Mutating a nanobody against a Triticinae dirigent protein

Target, a dirigent protein from Triticinae (possibly one domain of it): MTSSWMLLSLVFLLATSSARAGGFKHIHLYMHETFTGPNATLFSVVPPLHRGDNARFGMVGVLDDELRDGPGPRNSSLVGRFQSLFAFAGLVTPPGMQTATSLVFTAGQNAGSTLVMVGSIVSSEGPYETALVGGTGAFRMARGYCVLKAVWSPTPESTVYEVNLLLKLGGNLLAKMDAWKRTYAL

Starting nanobody, numbered sequentially along the chain: QVQLVESGGGLVQAGGSLRLSCAASGFTISDYIMGWYRQAPGKQRELVAAINGLGATSYGDSVKGRFTISRGNAKNTVYLQMNSLSVEDTAVYYCARVQSFGGSYTDVNSIDYWGQGTQVTVSS

In silico complex, binder last:
Amino acid sequence: MTSSWMLLSLVFLLATSSARAGGFKHIHLYMHETFTGPNATLFSVVPPLHRGDNARFGMVGVLDDELRDGPGPRNSSLVGRFQSLFAFAGLVTPPGMQTATSLVFTAGQNAGSTLVMVGSIVSSEGPYETALVGGTGAFRMARGYCVLKAVWSPTPESTVYEVNLLLKLGGNLLAKMDAWKRTYAL
Amino acid sequence: QVQLVESGGGLVQAGGSLRLSCAASGFTISDYIMGWYRQAPGKQRELVAAINGLGATSYGDSVKGRFTISRGNAKNTVYLQMNSLSVEDTAVYYCARVQSFGGSYTDVNSIDYWGQGTQVTVSS
């Protein structure tokens, strides 16, 4: 019987072994968030509407979290920034944070490149999936998904999230389209 | 609706121990920072301890090493174990939920819900 861990490990192996047609690339990062307090990296900029069943409905905010190569703040390196506009758009519990997010790479081989994801991030406790819908620079035409999971907290106001990005780059998509075109050329 | 109900307060001699409980309803405690605060007569309400959904804790300086905050997710309850109590610990103890964004658990104005409080009295 396959567990979700075994399936993720298999997908990871395939992504790291291929940047060609049909392959996935896997990027493993940690997002460091301080969601309240004097050092907060997350802020509400539009207050909630205080609608009946969901007290947070209509709140809009921004966040700007460090992306690092490890879960520890002192023994990991900065890789980039996780920058998001978010809104609580659900009238009923559990409402998701609808997000529009740029992963901005500031160090390493992908420095200057971005990935874009759109989707809902709910609750800090489970793995959550959002769509990778494109990117810039090294990630031009990228498609895939992000799995986000809270893994520990250095302080009560902080959370470190494990970030797993599984993506196909534009070259893989173009190669599949070229193979399809060759198959049906008359 | 959100409710926080404290229990376990009472009269105790100096050097003794008490365990406070805060039963929460209307929300899941692991989605928030939860805290214990106290107010002695004639003083401002102050932080005693805070805990988040992943179990990270913080303590006020006067209680560090003597008090322990914990939670029971199955019962949706926050606890405060108070050991080595002294007369200076005499206060009303409040359970609290910290607002999700834009506030601090060290700032009482960042609390969006308070319990009604439970009295702790330490006699010499």

Nothing was measured in the lab: both the structures and the effect of each mutation were predicted by a model.

The first candidate, combining Gln99→Asp, Ser100→Pro and Phe101→Tyr in the binder's CDR3, was predicted to be strongly affinity-enhancing. Gln99 and Ser100 had only grazed the target, whereas Asp99 formed a salt bridge with target Arg56 and Pro100 rested on target Phe35. Tyr101 kept the old ring's contacts with target Leu42 and Met59, left Ser44, and added Phe35, Arg56 and Phe88. Charge pairing and broader packing probably outweighed the losses elsewhere, including hydrogen bonds to target Glu125 and Gly37, though no one mutation could take the credit. This candidate became the reference.

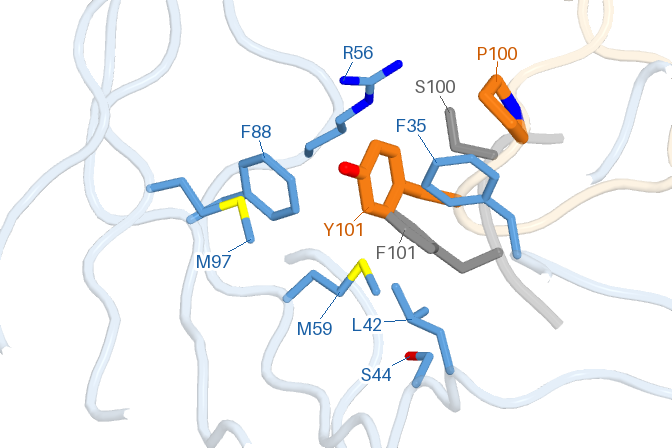
Phe101→Tyr and Ser100→Pro, with old side chains in gray, new ones in orange, and target residues including Phe35, Leu42, Arg56, Met59 and Phe88 in blue. Throughout, dashed lines are the polar contacts of just the one model drawn; some don't hold up in repeat predictions, and the text doesn't count them.

The Tyr32→Gln, Asn52→Met and Asp99→Gln form of the binder was expected to grip the target far less tightly than the reference. It could not be placed reliably, so only the old contacts offered clues. Tyr32 had hardly been involved, but Asn52 had hydrogen-bonded to target Ser153 and the Pro156 backbone. Methionine is ill suited to replace those bonds, and neutral glutamine cannot keep the salt bridge to target Arg56, so either might have contributed.

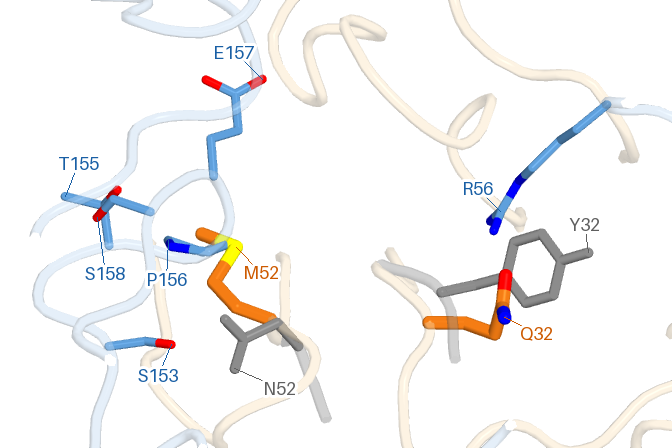
Asn52→Met and Tyr32→Gln, laid onto the reference pose near target Arg56, Ser153 and Pro156.

The model estimated that Ala56→Tyr, in CDR2, diminished binding. The alanine had nestled against target Ser153, Thr155 and Pro156. Tyrosine reached target Trp152 but gave up Thr155 and Pro156, and binder Leu54 lost touch with target Ser153. The ring seemed too bulky to sit as close to this target loop as a methyl group did.

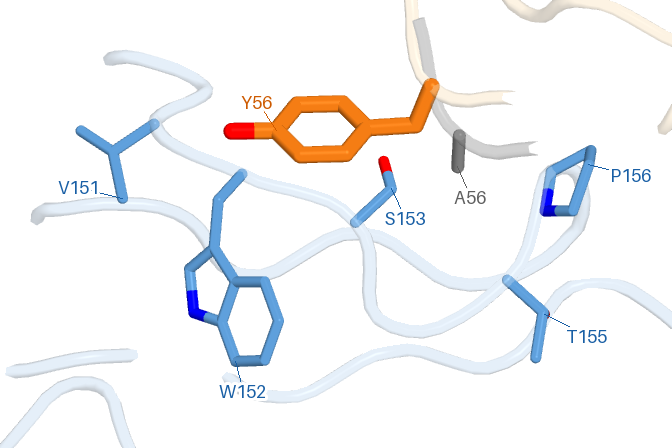
Ala56→Tyr beside target Trp152, Ser153, Thr155 and Pro156.

Consider next Tyr101→Ile, which hurt predicted binding. Isoleucine still met target Arg56, Met59 and Phe88, but no longer Phe35 or Leu42. A shorter, branched side chain apparently could not span this largely hydrophobic patch as the ring had, and a new hydrogen bond from binder Tyr105 to target Glu157 did not make up the difference.

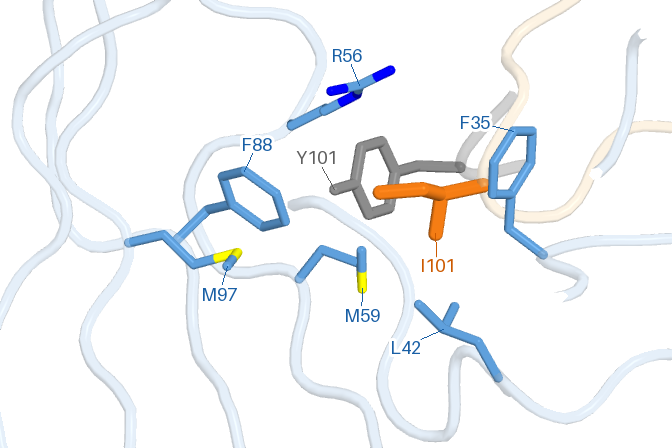
Tyr101→Ile among target Phe35, Leu42, Arg56, Met59 and Phe88.

The candidate with Leu54→Phe, Ala56→Leu and Pro100→Ala was computed to be sharply affinity-lowering. No trustworthy complex emerged. In the reference, Leu54 and Ala56 lay along the target's stretch from Ala150 to Pro156, and Pro100 lay on target Phe35. Enlarging both CDR2 residues may have crowded that stretch while removing proline loosened CDR3, but these effects could not be separated.

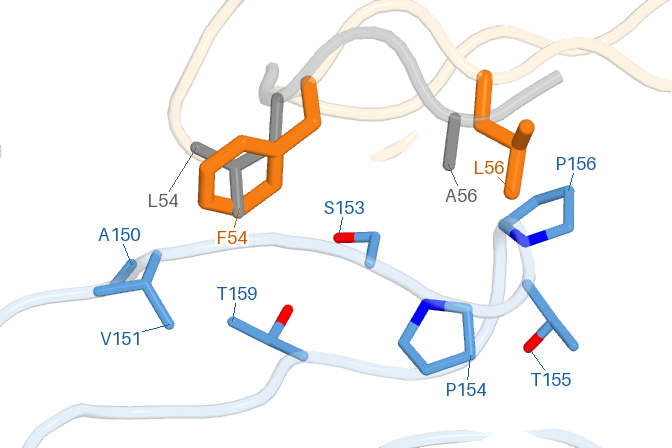
Leu54→Phe and Ala56→Leu near target Ala150, Ser153, Thr155 and Pro156.

With Asp99→Pro, Ser104→Asp and Tyr105→Asp, the binder's modelled grip was much looser. Pro99 touched target Arg56 but offered it no charge partner. Position 104 switched its hydrogen bond from target Glu157 to Thr36, and Asp105 put a negative charge beside target Glu157, where the tyrosine had lain against both that residue and Pro156. Binder Pro100 and Tyr101 also came off target Phe35. A lost attraction together with a new repulsion was a plausible explanation.

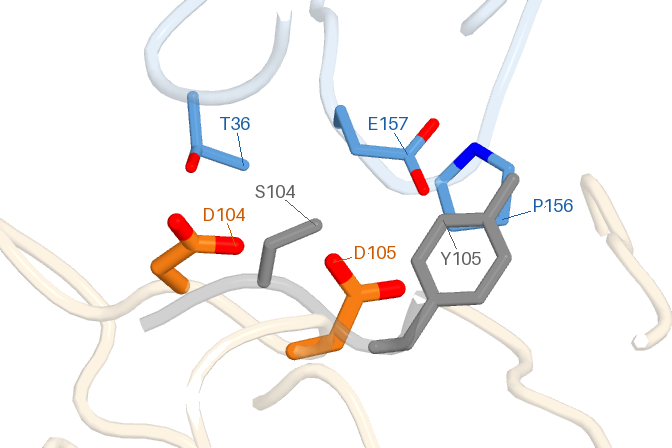
Tyr105→Asp and Ser104→Asp beside target Thr36, Pro156 and Glu157.

By the model's estimate, Gly102→Ile boosted binding. Glycine had made no consistent contact, whereas isoleucine settled against target Ala55 and Arg56. Binder Asp99 now also packed against that arginine, although binder Leu54 left target Ala150. The new side chain probably exploited unused nonpolar surface, which both an alanine and the stem of an arginine can provide. Ile102 was carried forward in the new reference.

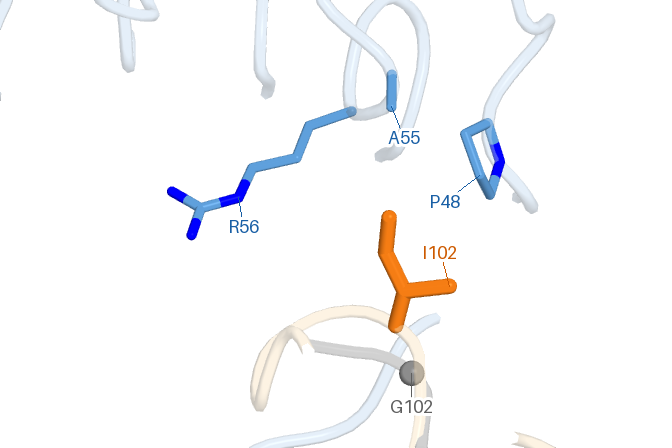
Gly102→Ile with target Pro48, Ala55 and Arg56.

Turning to CDR1, Ile33→Trp left predicted binding about the same. Isoleucine had touched only target Pro156; tryptophan added Phe35, Thr36 and Glu157, plus a hydrogen bond to the Pro156 backbone. Meanwhile, binder Ile102 lost target Ala55. The contacts did not really explain why the wider footprint brought no benefit, and the reference kept Ile33.

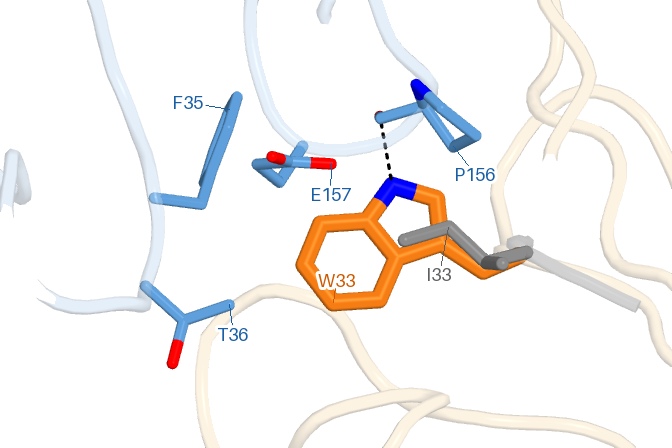
Ile33→Trp with target Phe35, Thr36, Pro156 and Glu157.

The combination of Asp99→Val, Tyr101→Phe and Ile102→Gly was predicted to lower affinity greatly. Val99 and Gly102 only skimmed the target. Phe101 kept target Leu42, Met59 and Phe88 but exchanged Phe35 and Arg56 for Ser44 and Phe86, and binder Pro100 also left target Phe35. All three mutated positions had thus let go of target Arg56, suggesting that surrounding this residue mattered.

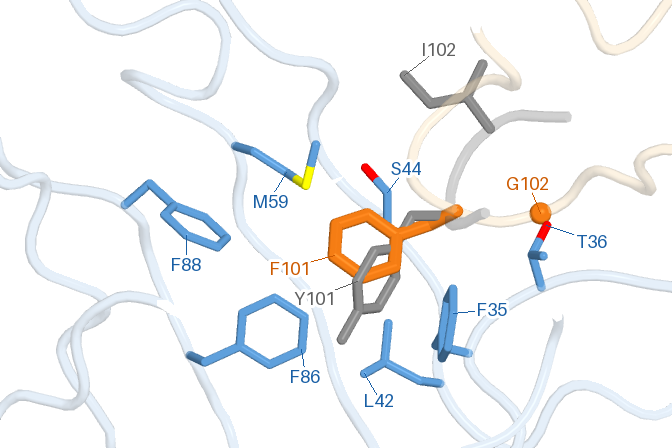
Tyr101→Phe and Ile102→Gly, with the old binder laid onto the new pose near target Phe35, Leu42, Met59, Phe86 and Phe88.

The Asp31→Glu form was expected to hold the target about as tightly as the reference. The longer CDR1 side chain gained a hydrogen bond to target Ser124 but, like the aspartate, sat near the negative charge of target Glu125. The likely repulsion therefore remained, and the mutation was not kept.

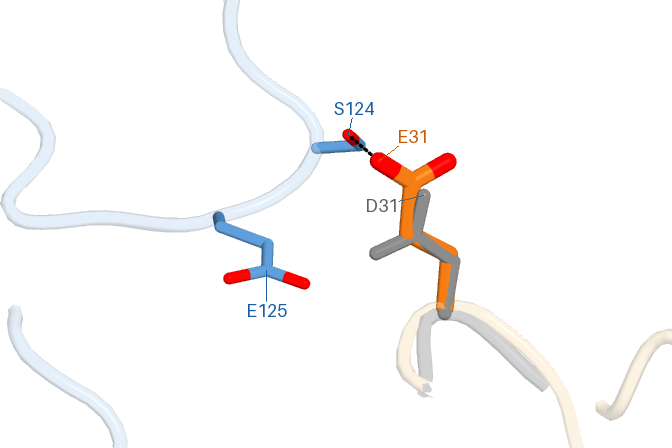
Asp31→Glu beside target Ser124 and Glu125.

The model estimated that Pro100→Ile did not appreciably change binding. Isoleucine preserved the contact with target Phe35 and added Glu157. Nonpolar contact with the phenylalanine seemed to be enough here, without any special need for proline's rigid ring. Pro100 stayed in the reference.

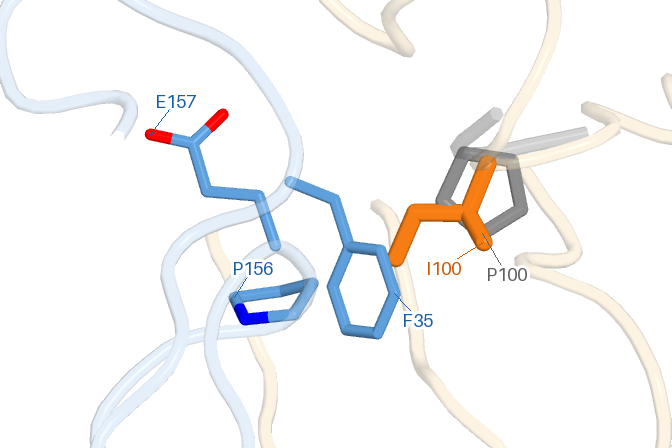
Pro100→Ile with target Phe35, Pro156 and Glu157.

Now take Ala50→Asp, Asn52→Asp and Ile102→Leu, which together hurt predicted binding badly. The model found no convincing way to seat this candidate. Ala50 had been at the fringe of target Pro156, Asn52 had bonded to target Ser153 and the Pro156 backbone, and Ile102 had covered target Ala55 and Arg56. Aspartate cannot donate a hydrogen bond to a backbone carbonyl as asparagine can, and added acids may have been unwelcome near target Glu157, though the leucine could also have played a part.

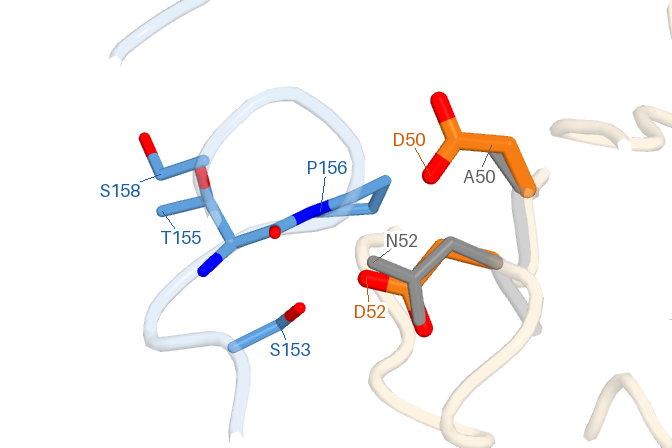
Asn52→Asp and Ala50→Asp, laid onto the reference pose near target Ser153, Thr155 and Pro156.

Ala56→Leu on its own was computed to be strongly affinity-lowering. Leucine kept the alanine's contacts with target Ser153, Thr155 and Pro156 and added Pro154. However, binder Leu54 traded target Ser153 for Ala150, and binder Ser104 stopped packing against target Thr36. As with tyrosine at this position, extra bulk may have displaced the binder, although the contacts did not account for so large a penalty.

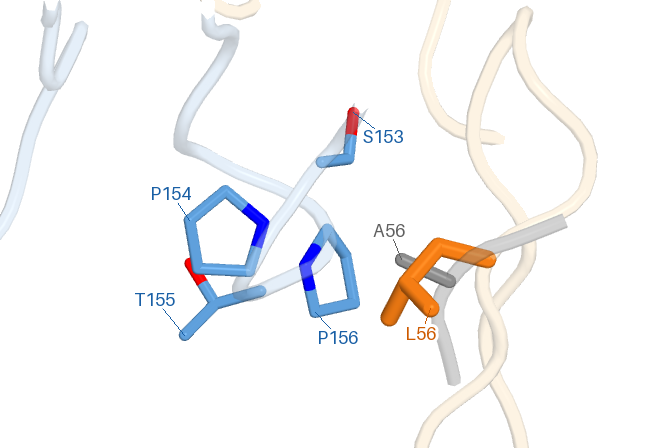
Ala56→Leu against target Ser153, Pro154, Thr155 and Pro156.

The Tyr101→Arg form was modelled as gripping the target less tightly. Arginine retained target Phe35 and Phe88 and hydrogen-bonded to Tyr161, but it lost Leu42 and Met59 and brought a positive charge close to target Arg56. Like isoleucine earlier, it covered only part of the patch, and repulsion probably added to the cost.

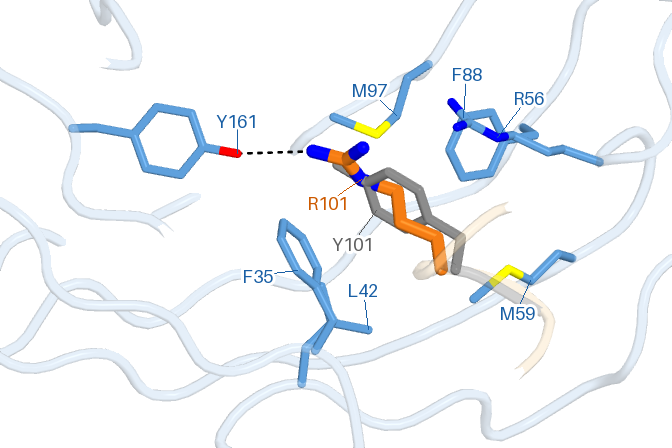
Tyr101→Arg among target Phe35, Leu42, Arg56, Met59, Phe88 and Tyr161.

In the model's estimate, Thr57→Val made essentially no difference to binding. These similarly sized side chains both only brushed target Pro156 from CDR2, so exchanging a hydroxyl for a methyl presumably had little to act on. The reference was unchanged.

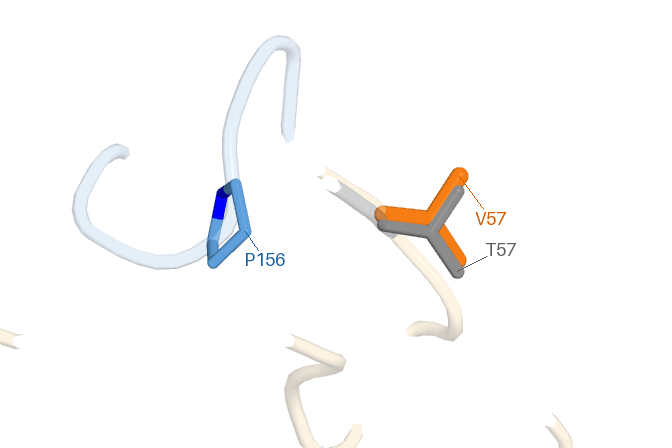
Thr57→Val near target Pro156.

The best design overall carried Gln99→Asp, Ser100→Pro, Phe101→Tyr and Gly102→Ile. It was predicted to bind far better than the starting nanobody, with a confidently modelled interface.

Its sequence: QVQLVESGGGLVQAGGSLRLSCAASGFTISDYIMGWYRQAPGKQRELVAAINGLGATSYGDSVKGRFTISRGNAKNTVYLQMNSLSVEDTAVYYCARVDPYIGSYTDVNSIDYWGQGTQVTVSS

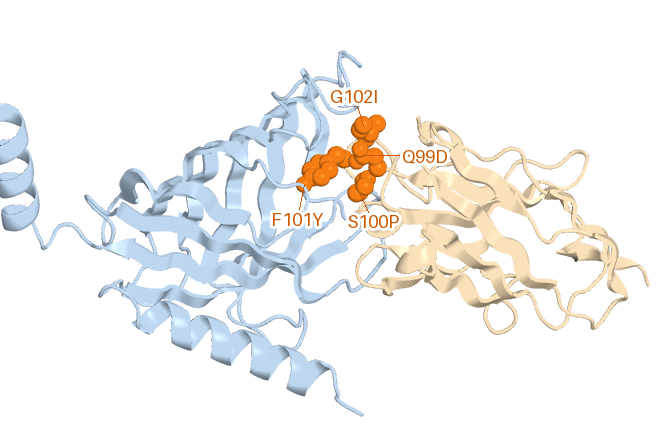
The whole final complex, with the target in pale blue, the binder in pale orange and the side chains that differ from the start as orange spheres.

Taken together, the predictions favored a CDR3 that surrounded target Arg56 and covered the neighboring hydrophobic patch. That meant an acid at binder position 99 for the salt bridge, a nonpolar residue such as proline or isoleucine at 100 against target Phe35, tyrosine at 101 spanning target Phe35, Leu42, Met59 and Phe88, and isoleucine at 102 over target Ala55 and Arg56. Single mutations supported the choices at 101 and 102, whereas the case for Asp99 rested on combinations.

Along the target loop from Ser153 to Glu157, the predictions favored a small alanine at binder position 56 and, on less direct evidence, a hydrogen-bonding asparagine at 52 and an uncharged ring at 105. They disfavored bulk at 56, a shorter aliphatic or positively charged residue at 101, and combinations that abandoned target Arg56 or brought acids toward target Pro156 and Glu157. Extra contacts from binder positions 31, 33 and 100 brought no predicted gain.